# Shaping a minibinder against a BrnT family toxin

A loop tryptophan, followed directly by an arginine and a lysine, is the most distinctive residue of this site on a bacterial BrnT family toxin. It offers a broad aromatic surface in a region rich in positive charge.

Target sequence: MSGARFEWDASKDAENQRKHGVKFALAQYAFADPRRVIAEDLTHSQDEPRHYCFGEVDGGILTVRFTWRDGVIRIFGAGYWRKGKAIYERENQIQQ

The starting design is a helical minibinder of 81 residues: DEEIIQDLLFELDGSEDKLDQPNFNIKAFLAQMGDEEIEALANKKIRKALLALAKENYSKKVQKALKELIKEAKKAVAARQ

Each round applies mutations, chosen by a script, to the best design so far, so every mutated residue belongs to the binder. All structures and binding effects here come from calculation rather than experiment.

1. The first round puts serine in place of Gly14, phenylalanine in place of Gln21 and asparagine in place of Glu36. Gly14, in helix 1, grazes target Arg50 and Arg65, loop residue Gln21 has no lasting contact, and Glu36, in helix 3, forms a salt bridge with target Arg82. Predicted affinity decreases sharply. No reliable binding arrangement emerges, and the lost charge pair is only one possible cause.

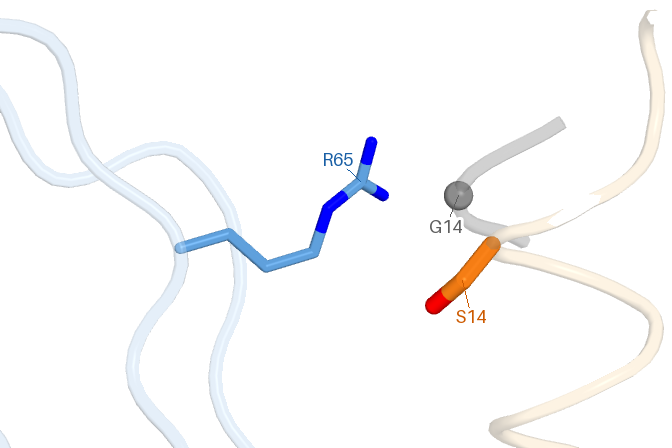
Serine (orange) in place of Gly14 (gray), with target Arg65 (blue). The close-ups each come from a single predicted structure, whose polar contacts are dashed; the description keeps to bonds found in a majority of the models.

2. Serine in place of Gly14 now comes with arginine in place of both Lys18 and Gly34. Lys18, in helix 1, hydrogen-bonds to target Thr43 and rests against it and His44, while loop residue Gly34 brushes target Lys83. The variant is inferior by the score. Its placement is uncertain, and added positive charge may suit this basic site poorly.

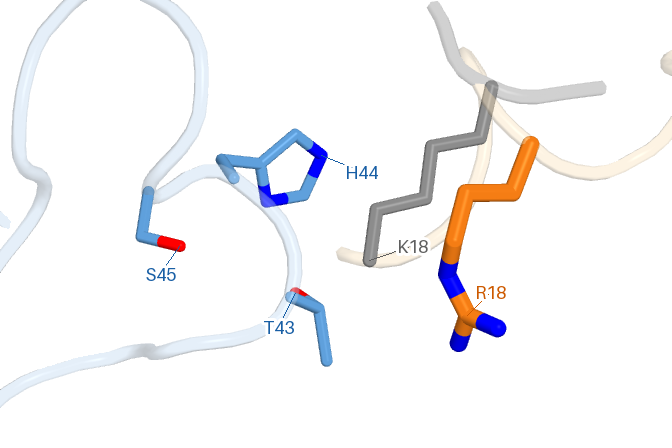
Arginine in place of Lys18, with target Thr43, His44 and Ser45.

3. Tyrosine goes in place of Asp13, a helix 1 residue that pairs with target Lys19 and hydrogen-bonds to target His20. By the model, this design is far less likely to bind. It finds no dependable position, plausibly because a bulky neutral ring cannot stand in for a small carboxylate.

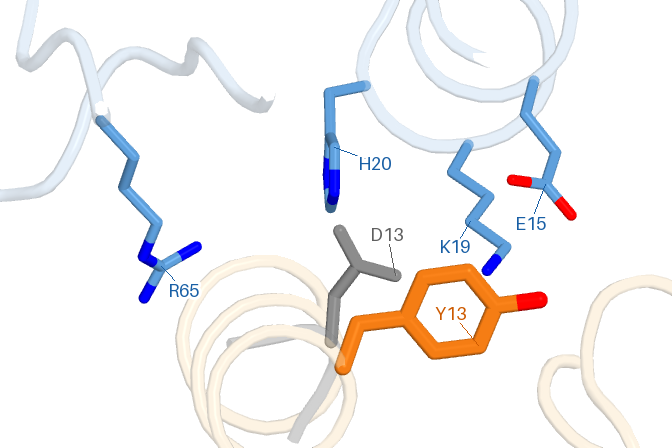
Tyrosine in place of Asp13, overlaid on the earlier pose, with target Lys19 and His20.

4. This round tries glutamate in place of Phe10. That helix 1 residue nestles among target His20, Thr63, Arg65, Ala78, Gly79 and Trp81, and its backbone hydrogen-bonds to Arg65. There is a large decrease in predicted affinity, with no trustworthy complex. Glutamate probably fills the pocket poorly, and burying its charge would be costly.

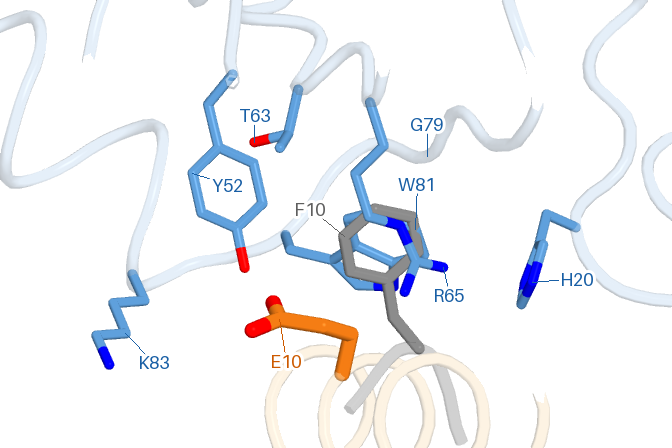
Glutamate in place of Phe10, with target His20, Thr63, Arg65 and Trp81.

5. Methionine is tested in place of Glu11, which reaches from helix 1 to touch and hydrogen-bond to target Trp81 and to pair with target Lys83. Predicted affinity is essentially unchanged, and the mutation is not kept. Methionine only skims target Arg65, which suggests that the glutamate's contacts bring little net benefit.

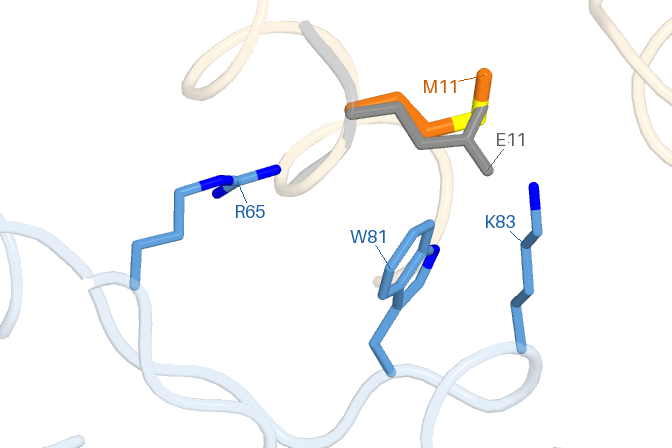
Methionine in place of Glu11, with target Arg65, Trp81 and Lys83.

6. Histidine goes in place of Asp7, glutamine in place of Glu37 and tryptophan in place of Tyr58. Asp7, in helix 1, lies against target Trp81 and Arg82, holding the arginine by a salt bridge and a hydrogen bond to its backbone. Glu37, in helix 3, pairs with target Lys83, and loop residue Tyr58 leans on target Lys19. The result is far inferior by the score and cannot be placed reliably. Removing two acids that face positive charges is a plausible cause, though the larger ring may contribute.

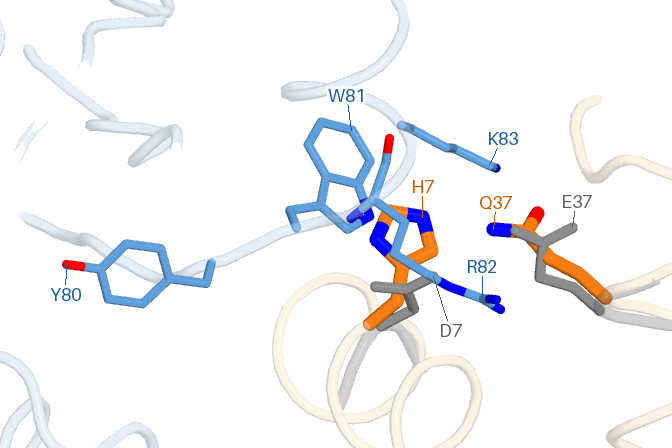
Histidine in place of Asp7 and glutamine in place of Glu37, overlaid on the earlier pose, with target Trp81, Arg82 and Lys83.

7. Next comes threonine in place of Phe10, the ring lodged by target Arg65 and Trp81. Predicted affinity decreases steeply, and the binding geometry is unresolved. Since threonine is neutral, losing the ring's bulk appears harmful even without an added charge.

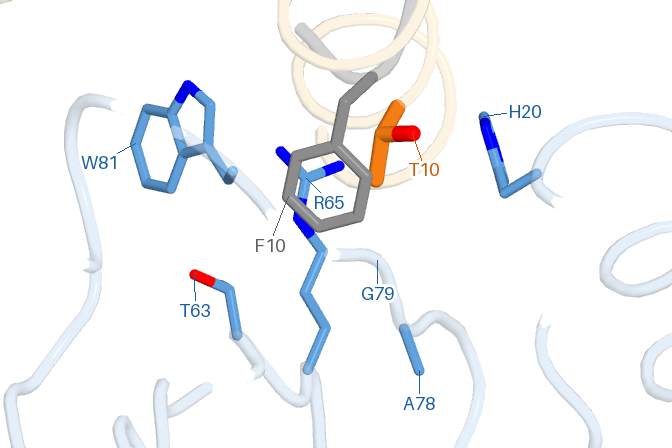
Threonine in place of Phe10, with target Thr63, Arg65, Gly79 and Trp81.

8. Isoleucine goes in place of both Glu11 and Asp13, with arginine in place of Lys18. On the target, the first of these residues contacts Trp81 and Lys83, the second Lys19 and His20, and the third Thr43 and His44. The model rates binding much less likely and offers no convincing complex. Round 3 makes the loss of Asp13 a suspect, but its effect is not isolated here.

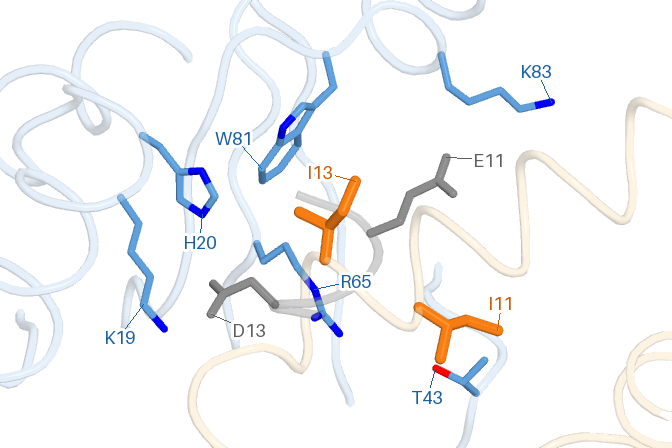
Isoleucine in place of Glu11 and Asp13, with target Lys19, His20, Trp81 and Lys83.

9. Leucine is tried in place of Asn57, a helix 4 residue that hydrogen-bonds to target Arg18 through both backbone and side chain. Predicted affinity increases, and this variant replaces the starting design as the best design so far. Leu57 gives up those bonds and settles against target Lys19. A lysine has a long hydrocarbon stem, and covering it may be worth more than hydrogen bonds that compete with water.

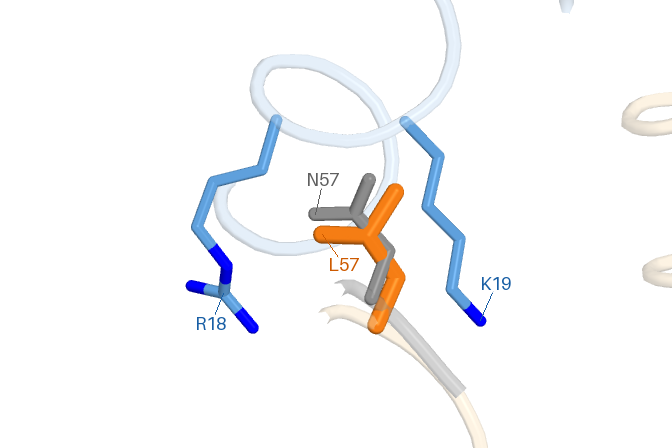
Leucine in place of Asn57, with target Arg18 and Lys19.

10. With Leu57 carried forward, glutamate goes in place of Ile4, a helix 1 residue in faint contact with target Arg82. This design is inferior by the score. Glu4 forms a salt bridge with Arg82, but binder Glu36 loses its own, so the new pair may merely displace an old one. Added packing of binder Asp13 against target Lys19 does not rescue it.

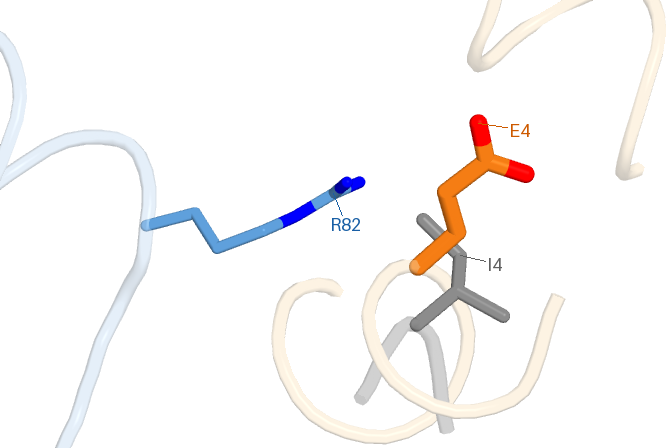
Glutamate in place of Ile4, with target Arg82.

11. This round puts histidine in place of Gly14, arginine in place of Gln21 and lysine in place of Glu68. In the best design so far, the backbone of Gly14 hydrogen-bonds to target His44, while Gln21 and Glu68 (helix 5) have no regular target partner. Predicted affinity decreases greatly. His14 touches and hydrogen-bonds to target Asp41, the binder shifts, and its Lys18 loses packing against target His44. The other two new residues make no lasting contact, but their positive charge may be unwelcome even at a distance.

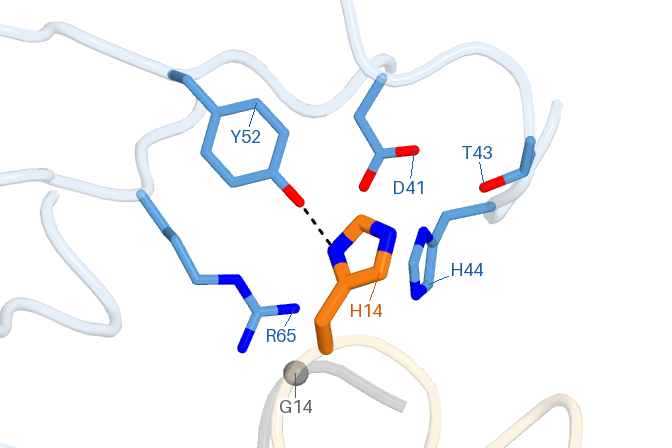
Histidine in place of Gly14, with target Asp41, His44 and Tyr52.

12. Tyrosine goes in place of Phe10, glutamine in place of Glu16 and tryptophan in place of Glu37. Phe10 occupies its pocket, while Glu16 (helix 1) and Glu37 now only brush target Lys19 and Lys83, respectively. Binding becomes far less likely, by the model, and no arrangement is well supported. The pocket may lack room for a hydroxyl, although two acids also disappear.

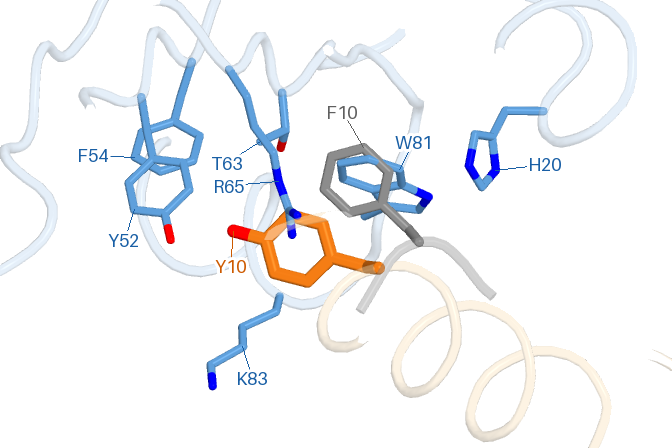
Tyrosine in place of Phe10, with target Tyr52, Phe54, Thr63 and Trp81.

13. The mutations are proline in place of Asp13, alanine in place of Glu37 and methionine in place of Leu57. Asp13 pairs with target Lys19, Leu57 rests on the same lysine, and Glu37 grazes target Lys83. By the score, the variant is greatly inferior. Its position is uncertain, but proline could both remove a salt bridge and distort helix 1.

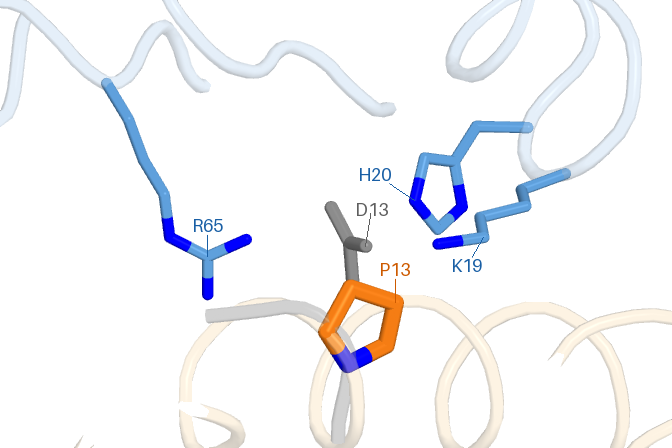
Proline in place of Asp13, overlaid on the earlier pose, with target Lys19, His20 and Arg65.

14. Threonine in place of Phe10 returns, now in the Leu57 design, where the ring has the same pocket contacts. Predicted affinity again decreases heavily, without a reliable complex. The gain in helix 4 apparently cannot make up for the missing ring.

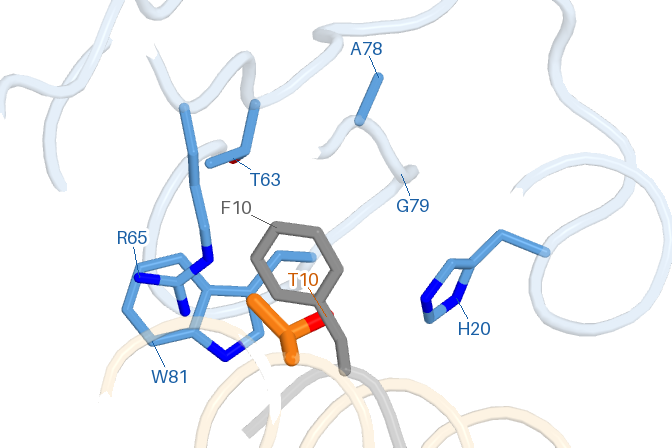
Threonine in place of Phe10, with target His20, Arg65, Ala78 and Trp81.

15. Aspartate goes in place of Glu37, which is in light contact with target Lys83. The two designs are about level by the score, so the mutation is not retained. Asp37 makes a salt bridge with Lys83, and binder Lys18 gains a hydrogen bond to the backbone of target Thr43. Binder Glu16 also approaches target Glu15, a repulsion that may offset those gains.

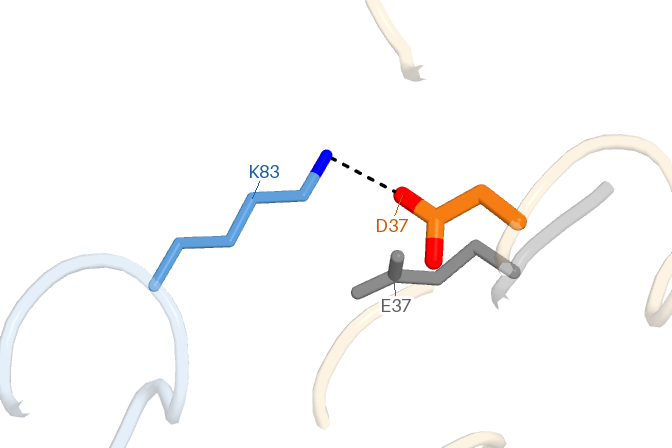
Aspartate in place of Glu37, with target Lys83.

16. Histidine in place of Gly14 is combined with leucine in place of Ser15 and aspartate in place of Glu37. In helix 1, Ser15 and the backbone of Gly14 hydrogen-bond to target His44, while Glu37 skims target Lys83. Predicted affinity increases greatly, making this the best design so far.

His14 now hydrogen-bonds to target Tyr52 and lies against target Trp81, Leu15 has no lasting contact, and Asp37 pairs with Lys83. Binder Asp17 gains a salt bridge with target Arg65, and the Glu16 and Lys18 changes of round 15 recur. Binder Phe10 loses its contact with target His20 and its backbone bond to Arg65. Histidine's polar ring seems well suited to these aromatic neighbors, and Asp37 alone changes little. Still, Leu15 may contribute, and round 11 shows that His14 does not guarantee a gain.

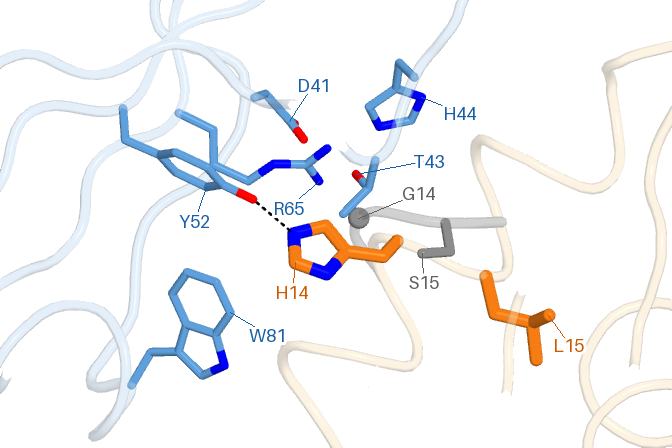
Histidine in place of Gly14 and leucine in place of Ser15, with target His44, Tyr52 and Trp81.

17. From that design, glycine goes in place of His14, alanine in place of Phe24 and glutamate in place of Ala49. His14 contacts target Tyr52 and Trp81, whereas Phe24 (a loop) and Ala49 (helix 4) have no consistent target contact. The variant is less likely to bind, by the model. Gly14 only grazes target Arg65, although binder Phe10 regains its backbone bond to that arginine and binder Gln21 meets target His44. This supports a role for His14, but the other mutations could affect the binder's own fold.

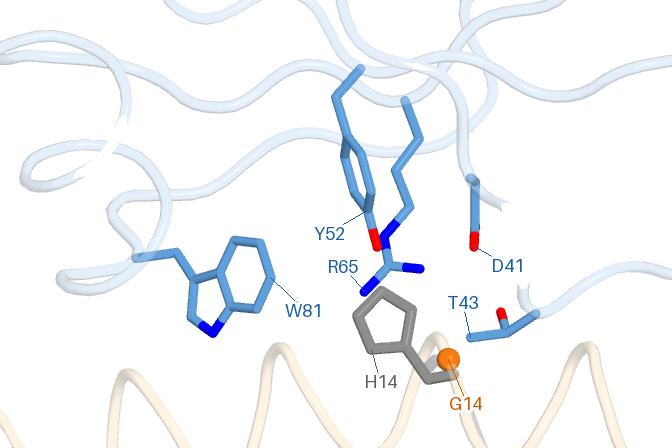
Glycine in place of His14, with target Tyr52, Arg65 and Trp81.

The best design overall comes from round 16. It carries His14, Leu15, Asp37 and Leu57, is far superior to the start by the score, and has a confidently predicted interface.

Final sequence: DEEIIQDLLFELDHLEDKLDQPNFNIKAFLAQMGDEDIEALANKKIRKALLALAKELYSKKVQKALKELIKEAKKAVAARQ

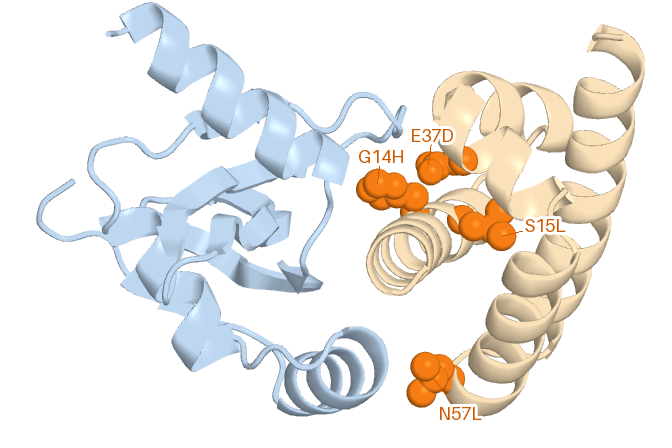
The final complex, with the target in pale blue, the binder in pale orange and side chains that differ from the start as orange spheres.

The predictions favor an interface carried mainly by helix 1, with phenylalanine at position 10 against target Thr63, Arg65, Gly79 and Trp81. They also favor histidine at 14 when it reaches target Tyr52 and Trp81, as it does in the company of Leu15 and Asp37. From helix 4, leucine at 57 is preferred to asparagine and rests against target Arg18 and Lys19.

Around these contacts, the favored design meets positive charges with acids: Asp7 and Glu36 for target Arg82, Asp13 for target Lys19, Asp17 for target Arg50 and Arg65, and Asp37 for target Lys83. There is some latitude, since methionine at 11 and either acid at 37 leave predicted affinity about the same in single tests. The predictions argue against replacing Phe10 or Asp13, crowding another acid onto target Arg82 from position 4, and making sets of mutations that leave the binder more positive.